Student: The target is a VOC family protein from Micrococcales.

Target sequence: MRLGMITLDTLDPAPVAAWWAELLGGALNDVGGTGEFLVLSGAIPGINLGFAKVPDPTPGKNLIHLDFDLEAGEEREALLNSVRAAGAEHQAHHEFPGIQWDVFTDPFGTVFCIGDAHD

Starting antibody Fv, numbered sequentially along each chain: VH: QVQLVQSGAEVKKPGASVKVSCKASGYTSTNLQIHWVRQAPGQGLEWMGRISLTIGIKKYAPRLQDRVTMTRDTSTSTVYMELSSLRSEDTAVYYCARWDDVDGDDYWGQGTTVTVSS VL: DVVMTQSPLSLPVTLGQPASISCKSSQSLVNNQGFTNLHWFQQRPGQSPRRLIYKVSKRDSGVPDRFSGSGSGTDFTLKISRVEAEDVGVYYCMQLLQGLYTFGQGTRLEIK

A model of the two together, with the target as the first chain:
Amino acid sequence: MRLGMITLDTLDPAPVAAWWAELLGGALNDVGGTGEFLVLSGAIPGINLGFAKVPDPTPGKNLIHLDFDLEAGEEREALLNSVRAAGAEHQAHHEFPGIQWDVFTDPFGTVFCIGDAHD
Amino acid sequence: QVQLVQSGAEVKKPGASVKVSCKASGYTSTNLQIHWVRQAPGQGLEWMGRISLTIGIKKYAPRLQDRVTMTRDTSTSTVYMELSSLRSEDTAVYYCARWDDVDGDDYWGQGTTVTVSS
Amino acid sequence: DVVMTQSPLSLPVTLGQPASISCKSSQSLVNNQGFTNLHWFQQRPGQSPRRLIYKVSKRDSGVPDRFSGSGSGTDFTLKISRVEAEDVGVYYCMQLLQGLYTFGQGTRLEIK
């Protein structure tokens, strides 16, 4: 068994999926052609992101959140500035010896993190 | 109709830089990823990278990432591709393009010829 | 790195006859959910490229139904059911994997 997709519940998949596609790249797929389930493929190695229309998405901080790391050759401050300019809200910076990450909320309320590149 | 209009032809010496513009108009979508693709004389297509016109997030081809810079100006709906440390093998036609993976539309600029010669 | 290999590289075809172009990927393009980002482009002489087929088999707006795409995994095919004079040009496959795009080397279609 392997992880194939992480799905975000939303009232409206289109703007949420578009924002993540702009951030990560990749290609959106409209499953069934109704706009009710969008899948972002080709952006994250080995994993898709899903965006499912639900009538009652869970309020508050998401129980599970995505932790991204910088890739080799990416400049941390430039990436964080671009993410902020894209409409994500910076919540916190955490730093310990040999590890750091920044916490963001996307424009629709989903919390995610950006850590350092790993060798 | 969506249009992508590019800046004019450029002649450069080795070691210089070139900056090509691509102006987007006539679109109704807010999600605009602009790709840059080049084609050396008699050769195939090579993807160089992409930039979001609306957000500004970029991804470059690994082979070019040390020499390519993509920027945007949202007030003029224009993206730019700058290639530095030019070599003769950078002589090519440079295209900007937009393709839509949901509705099945694509649009290409007219191409910008860049010639690198001493 | 993904390598896209097209065959044939040169394809002379008689007007009105079918044509078939192969594209092979060095890695599987079908992700674990069955989505495949494999596309086909046409470049007519002296023109900018245009996309014909996206996601293996979906035709772009305004593309004639004589063009069709098929395949899965590593093996993909573009077919033209009846070649017309306006089909002369170079055909490229392109893939999207891990945020990166790669073109095949191209197939030149000519009327013989």
């Amino acid at each position: 068994m392997r992880l194939g997709m992480i799905t975000l519940d939303t009232l409206d998949p289109a703007p949420v999926a578009a924002w993540w596609a702009e951030l990560l790249g990749g290609a959106l797929n409209d499953v069934g052609g109704t706009g009710e389930f969008l899948v972002l493929s080709g952006a994250i190695p080995g994993i898709n992101l899903g965006f499912a229309k639900v009538p009652d998405p869970t309020p508050g901080k998401n129980l599970i959140h995505l932790d991204f790391d910088l890739e080799a050759g990416e400049e941390r401050e430039a990436l964080l500035n671009s993410v902020r300019a894209a409409g994500a809200e910076h919540q916190a910076h955490h730093e310990f010896p040999g590890i750091q990450w920044d916490v963001f909320t996307d424009p629709f309320g989903t919390v995610f993190c950006i850590g350092d590149a790993h060798d | 109709q969506v249009q992508l209009v590019q800046s004019g032809a450029e002649v450069k010496k080795p070691g210089a830089s070139v900056k090509v513009s691509c102006k987007a108009s006539g679109y109704t979508s807010t999600n605009l990823q602009i790709h840059w693709v080049r084609q050396a004389p008699g050769q195939g297509l090579e993807w160089m990278g992409r930039i979001s016109l609306t957000i500004g997030i970029k991804k470059y081809a690994p082979r070019l990432q040390d020499r390519v810079t993509m920027t945007r100006d949202t007030s003029t709906s224009t993206v730019y591709m700058e290639l530095s440390s030019l070599r003769s093998e950078d002589t090519a036609v440079y295209y900007c393009a937009r393709w839509d993976d949901v509705d099945g539309d694509d649009y290409w600029g007219q191409g910008t010829t860049v010639t690198v010669s001493s | 790195d993904v390598v896209m290999t097209q065959s044939p590289l040169s394809l002379p075809v008689t007007l009105g006859q079918p044509a078939s172009i192969s594209c092979k990927s060095s890695q599987s393009l079908v992700n674990n959910q069955g989505f495949t980002n494999l596309h086909w482009f046409q470049q007519r002489p002296g023109q900018s490229p245009r996309r014909l087929i996206y996601k293996v088999s979906k035709r772009d707006s305004g593309v004639p139904d004589r063009f069709s795409g098929s395949g899965s995994g590593t093996d993909f095919t573009l077919k033209i059911s009846r070649v017309e004079a306006e089909d002369v040009g170079v055909y490229y496959c392109m893939q999207l994997l891990q945020g990166l795009y790669t073109f095949g080397q191209g197939t030149r279609l000519e009327i013989k």

All structures and changes in binding discussed here are predictions rather than measurements.

What happens in the first trial, VH Gln33Ile?

Tutor: This CDR-H1 glutamine hydrogen-bonds to the backbone of the target's Ala21. With isoleucine the design ranks worse than the start, and it cannot be placed reliably on the target. Isoleucine's side chain cannot form hydrogen bonds, which may explain the loss.

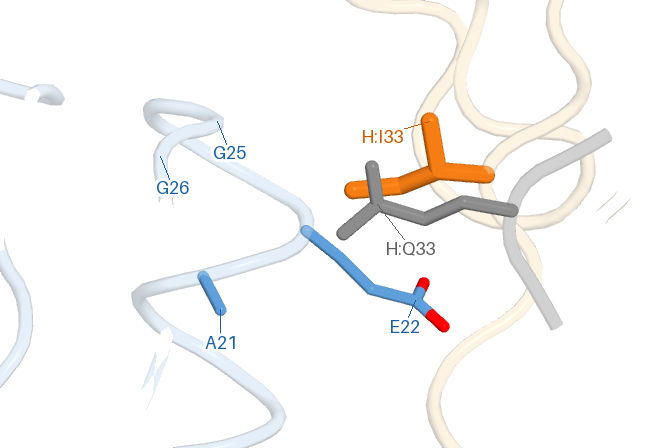
VH Gln33Ile near the target's Ala21 and Glu22, with the old side chain gray, the new one orange and target residues blue. These views use one predicted model apiece and draw its polar contacts as dashes; the text follows the consensus of the predictions, so the two can differ.

Student: What about VL Gln33Phe?

Tutor: That glutamine, in CDR-L1, rests against the target's Met5. The variant is a poorer predicted binder, so the starting design stays. Its position on the target is uncertain, leaving no dependable contacts to explain why.

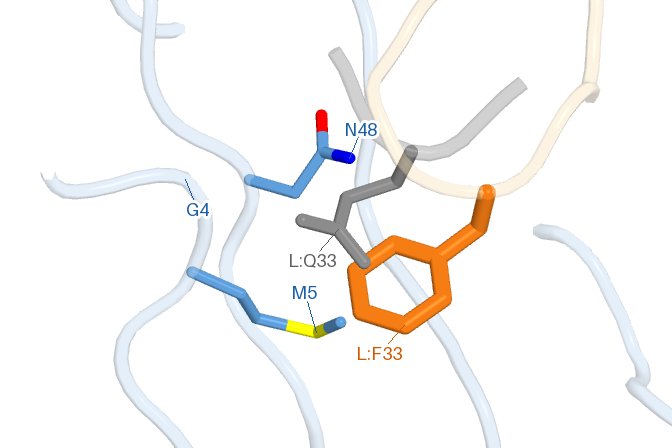
VL Gln33Phe, laid onto the earlier design's pose, beside the target's Gly4, Met5 and Asn48.

Student: And VL Tyr101Gln, in CDR-L3?

Tutor: The tyrosine only grazes the target's Gly26. Replacing it ranks worse, and no convincing bound arrangement emerges. So slight a contact hardly accounts for that; perhaps the ring supports the antibody's own loops.

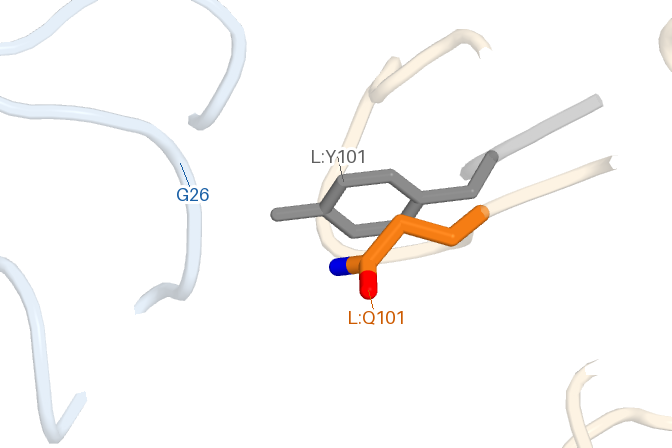
VL Tyr101Gln beside the target's Gly26.

Student: How does VH Val102Leu fare?

Tutor: The valine, in CDR-H3, lies against Leu28 on a target strand. The modelled interface improves, making this the best design so far. Leucine keeps that contact and also reaches the target's Asn29 and Asp30. It is still hydrophobic but a carbon longer, which probably lets it cover more of the strand.

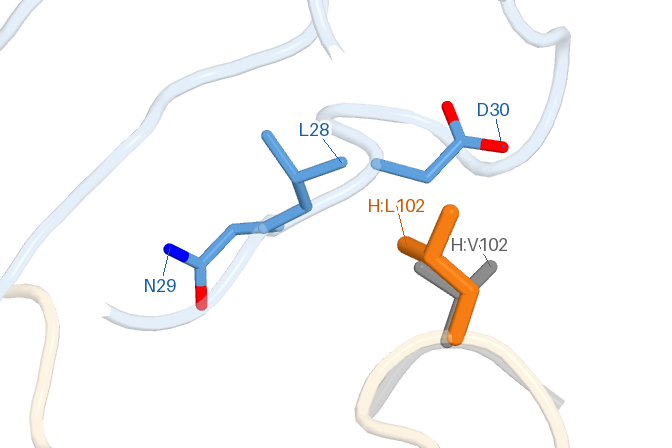
VH Val102Leu with the target's Leu28, Asn29 and Asp30.

Student: On that design, what does VL Gln33Tyr do?

Tutor: It replaces the glutamine touching the target's Met5, and the ranking is about the same, so glutamine stays. Tyrosine also touches Met5. Elsewhere, some packing is gained and some lost, and VL Gln98 gives up its backbone hydrogen bond to the target's Gly42, so the changes may cancel. Since phenylalanine ranks worse, this position may prefer a polar tip, which glutamine and tyrosine share.

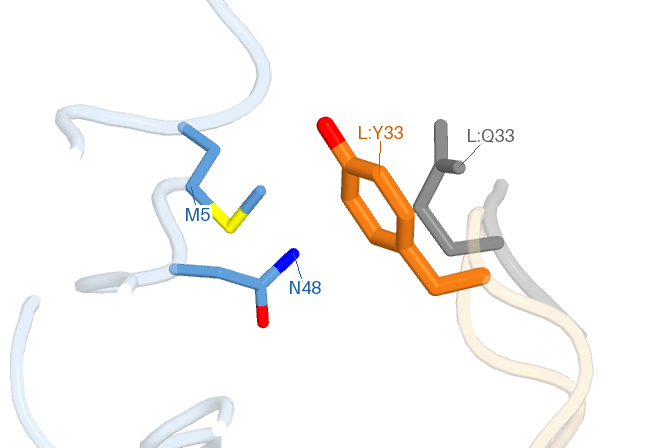
VL Gln33Tyr near the target's Met5 and Asn48, with the old binder laid onto the new pose.

Student: What comes of VH Thr54Ile?

Tutor: This CDR-H2 threonine brushes Glu22 on a target helix. The modelled interface deteriorates, and isoleucine finds no lasting contact. A small side chain with a hydroxyl is plausibly a better neighbour for a carboxylate than pure hydrocarbon is.

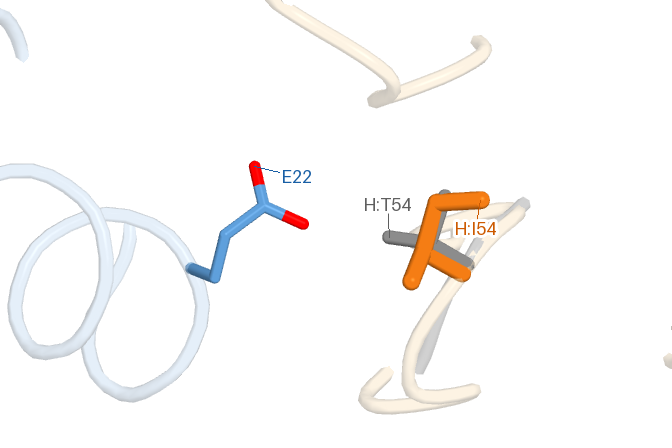
VH Thr54Ile beside the target's Glu22.

Student: And VL Asn32Trp?

Tutor: The asparagine, in CDR-L1, hydrogen-bonds to the target's Arg2. Predicted binding is essentially unchanged, and the substitution is not carried forward. Tryptophan makes no consistent contact with the target, which suggests that the bond to Arg2 contributes little in this design.

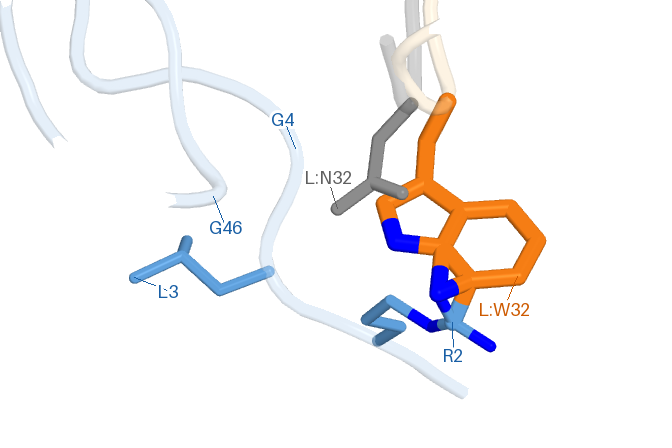
VL Asn32Trp with the target's Arg2, Leu3, Gly4 and Gly46.

Student: What happens with VL Asn37Gln?

Tutor: This CDR-L1 asparagine hydrogen-bonds to Ser41 on a target strand. The variant ranks far worse, with no trustworthy placement on the target. Glutamine offers the same amide one methylene farther out, so the likely problem is reach: there may be room for the amide only where asparagine holds it.

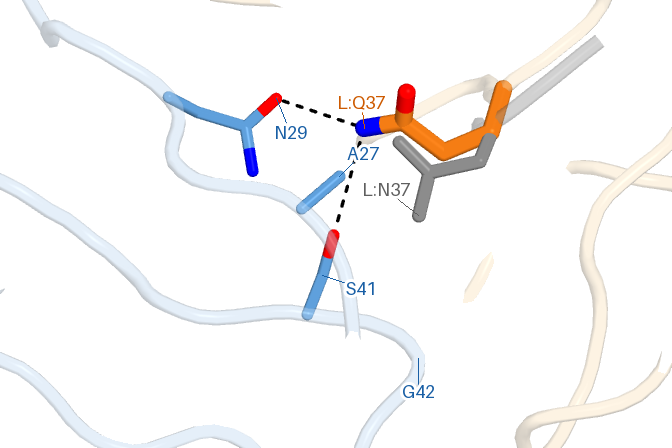
VL Asn37Gln among the target's Ala27, Asn29, Ser41 and Gly42.

Student: The next trial pairs VH Ile55Met with VL Asn31Asp. What is the result?

Tutor: The isoleucine, in CDR-H2, sits against the target's helical residues Glu22 and Ala86, while the CDR-L1 asparagine hydrogen-bonds to the target's Asn48. The pair gives a better predicted binder, and both substitutions join the best design so far.

Methionine keeps the old contacts and adds the target's Trp19, perhaps because its flexible, unbranched chain reaches farther. Aspartate retains the bond to Asn48, and nearby VL Gln33 gains hydrogen bonds to the target's Asn48 and Gly4 backbone. Either substitution could be responsible, since neither is tried alone.

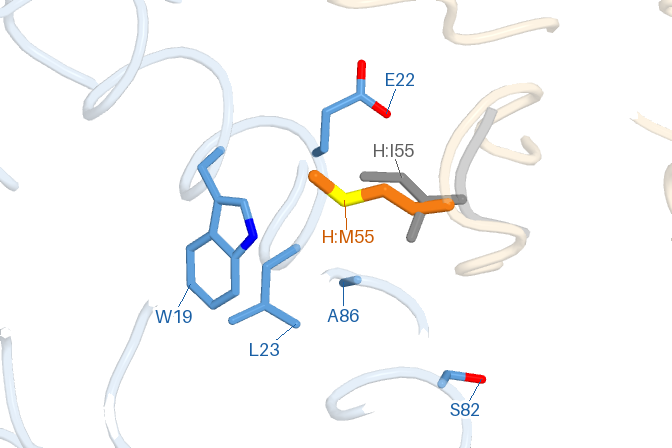
VH Ile55Met with the target's Trp19, Glu22, Leu23 and Ala86.

Student: What about VL Gln98Asp?

Tutor: This CDR-L3 glutamine lies against Pro45 in a target loop, and its backbone hydrogen-bonds to that of the target's Gly42. Aspartate ranks better and is carried forward. It makes the same contacts, so they do not explain the gain. A shorter, charged side chain might suit the loop's shape or electrostatics, but that is conjecture.

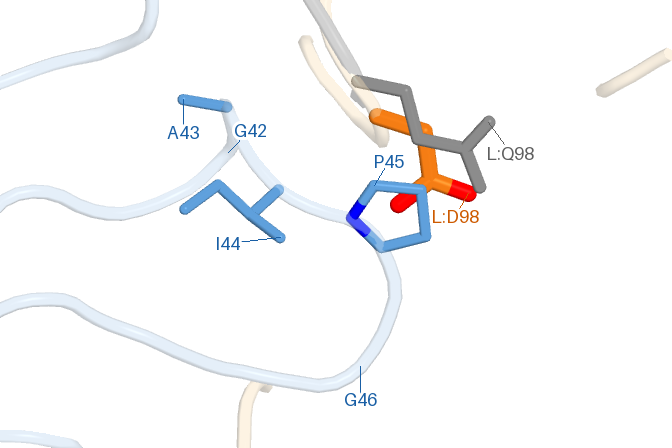
VL Gln98Asp beside the target loop from Gly42 to Gly46.

Student: How do VH Leu32Val and VL Leu96Phe do together?

Tutor: VH Leu32, in CDR-H1, bonds through its backbone to the target's Glu22. VL Leu96, in CDR-L3, nestles against the target's Gly26 and Gly42. The combination ranks worse than the best design so far.

Valine keeps the backbone bond, and phenylalanine adds the target's Ala27 to the glycine contacts. Despite some gains elsewhere, VH Lys59 loses its salt bridge to the target's Glu71, and VH Gln33 and VL Asn32 lose hydrogen bonds to the target's backbone. The binder may be sitting differently, though neither substitution can be singled out.

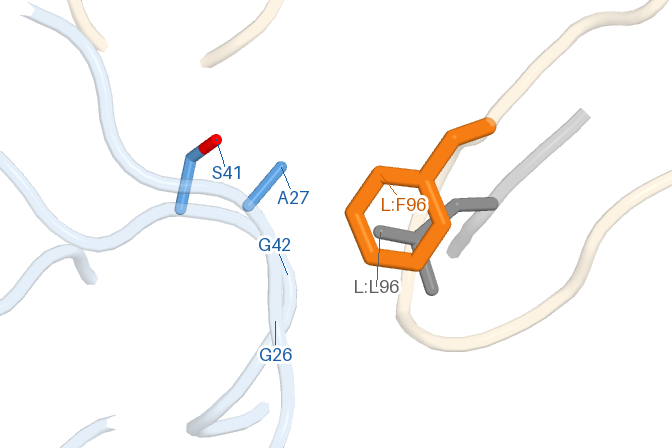
VL Leu96Phe with the target's Gly26, Ala27, Ser41 and Gly42.

Student: And VL Asp31Glu with VL Asp98Ile?

Tutor: VL Asp31 hydrogen-bonds to the target's Asn48, and VL Asp98 meets its Gly42 and Pro45. Here the modelled interface deteriorates, so both aspartates stay. Glutamate leaves Asn48 for the target's Ser41 and Gly42 backbone, while isoleucine preserves the contacts at its position. Nearby, VL Asn32 gains a bond to Asn48, but VL Gln33 stops packing against it and VL Leu96 parts from Gly42. The cost could come from glutamate's extra length, the charge lost at VL 98, or both.

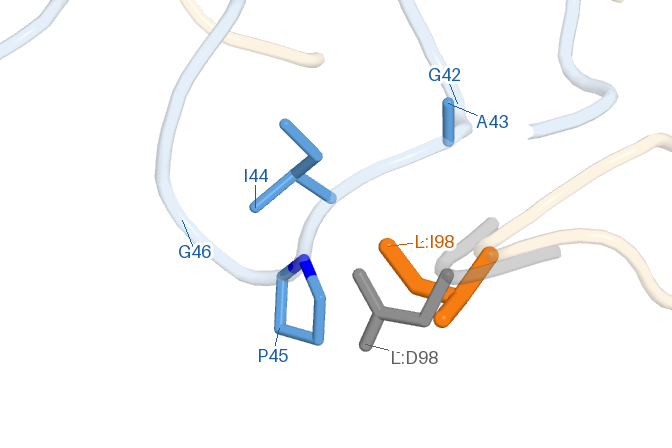
VL Asp98Ile beside the target loop from Gly42 to Gly46.

Student: What does VL Gly99Phe do?

Tutor: This CDR-L3 glycine forms a backbone-to-backbone hydrogen bond with the target's Gly42. Phenylalanine makes a poorer predicted binder. That bond survives, but the neighbouring one from VL Asp98 disappears, as does some packing by VH Ile57 and VL Phe35. A bulky residue probably disturbs a close approach between the loops that glycine allows.

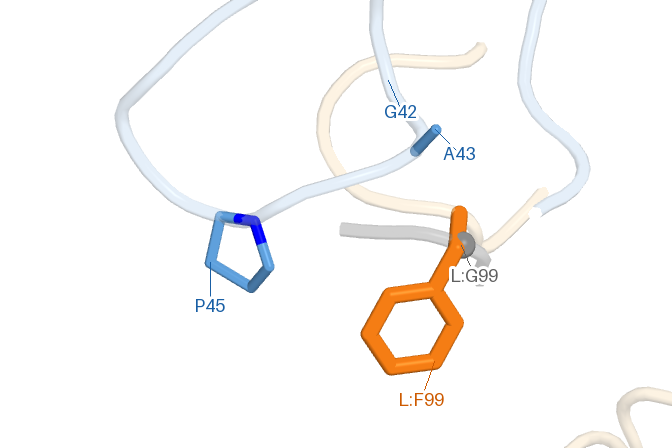
VL Gly99Phe near the target's Gly42, Ala43 and Pro45.

Student: How about VL Phe35Thr?

Tutor: The CDR-L1 ring spreads across the target's strand residues Asn29, Val31, Val39 and Ser41. The design ranks worse with threonine, which only skims Asn29 and Ser41. It appears too small and polar to cover the hydrophobic patch formed by the valines.

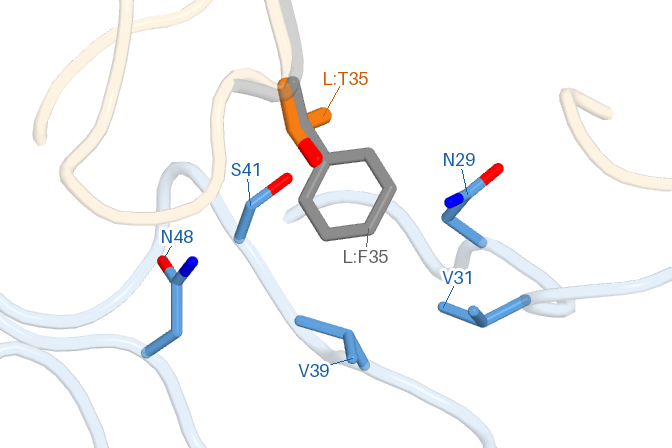
VL Phe35Thr with the target's Asn29, Val31, Val39 and Ser41.

Student: What happens with VL Leu96His?

Tutor: This is the leucine against the target's Gly26 and Gly42. The modelled interface deteriorates sharply. Histidine touches the target's Gly26 and Ala27 but misses Gly42. Glycines leave the backbone exposed, and a flat, polar ring probably fits that surface less well than leucine's branched hydrocarbon.

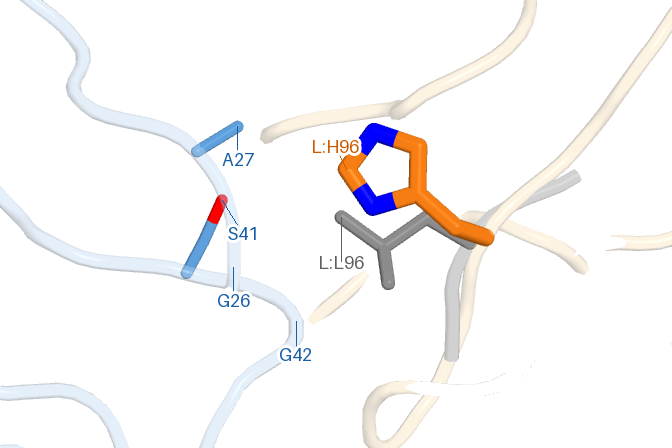
VL Leu96His with the target's Gly26, Ala27, Ser41 and Gly42.

Student: And VL Leu96Ser?

Tutor: Starting again from leucine on those glycines, this gives a far poorer predicted binder. Serine holds no stable contact with the target. Hydrogen bonds rearrange elsewhere, and the salt bridge from VH Lys59 to the target's Glu71 is lost. Serine likely leaves a gap, which may let the whole binder shift.

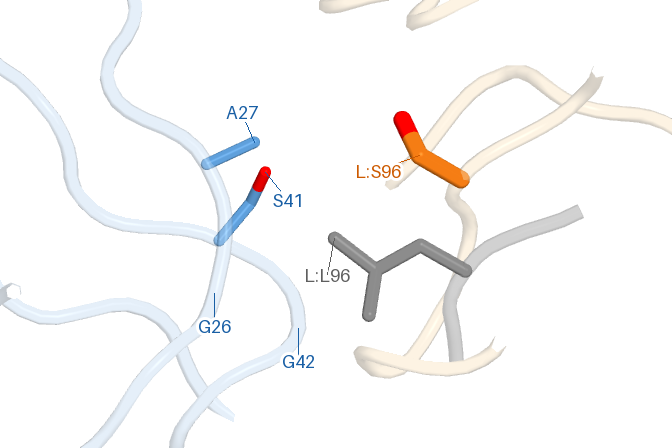
VL Leu96Ser with the target's Gly26, Ala27, Ser41 and Gly42.

Student: Which design is best overall?

Tutor: The one carrying VH Ile55Met, VH Val102Leu, VL Asn31Asp and VL Gln98Asp. It ranks far better than the start, although its interface is predicted with only moderate confidence.

Its sequence: VH: QVQLVQSGAEVKKPGASVKVSCKASGYTSTNLQIHWVRQAPGQGLEWMGRISLTMGIKKYAPRLQDRVTMTRDTSTSTVYMELSSLRSEDTAVYYCARWDDLDGDDYWGQGTTVTVSS VL: DVVMTQSPLSLPVTLGQPASISCKSSQSLVDNQGFTNLHWFQQRPGQSPRRLIYKVSKRDSGVPDRFSGSGSGTDFTLKISRVEAEDVGVYYCMQLLDGLYTFGQGTRLEIK

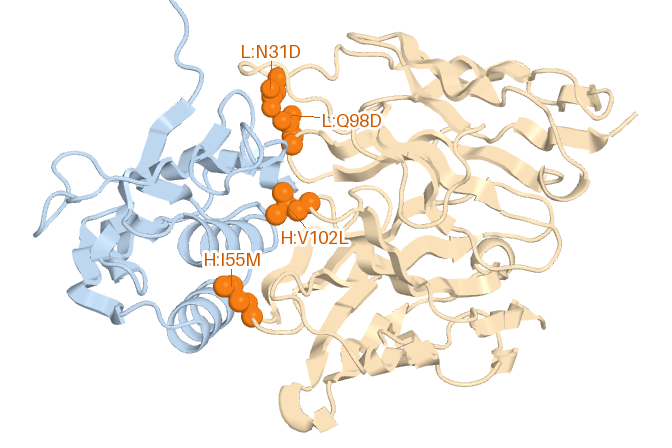
The whole final complex, with the target pale blue, the binder pale orange and the side chains that differ from the start as orange spheres.

Student: What does this target want from a binder?

Tutor: The predictions favor hydrophobic side chains sized to each patch. On the target's strands, that means leucine at VH 102 along Leu28 to Asp30, and phenylalanine at VL 35 over Val31 and Val39. Leucine at VL 96 suits the target's Gly26 and Gly42. Against the helical surface around the target's Trp19 and Leu23 sit VH Met55 and VH Ile57, though methionine's benefit is seen only together with VL Asp31.

Around that packing, they favor polar groups with a particular reach: asparagine at VL 37 for the target's Ser41, aspartate at VL 31 for its Asn48, and glutamine at VH 33 and threonine at VH 54 around its Glu22. Aspartate at VL 98 and glycine at VL 99 pair with the backbone of the target's Gly42. VH Lys59 adds a salt bridge to the target's Glu71, although no trial changes it.

The predictions argue against hydrophobic replacements at VH 33, VH 54 or VL 33, a longer amide at VL 37, bulk at VL 99, and small or polar residues at VL 35 and VL 96. They also favor judging the whole interface, since a variant can gain a local contact and still rank worse.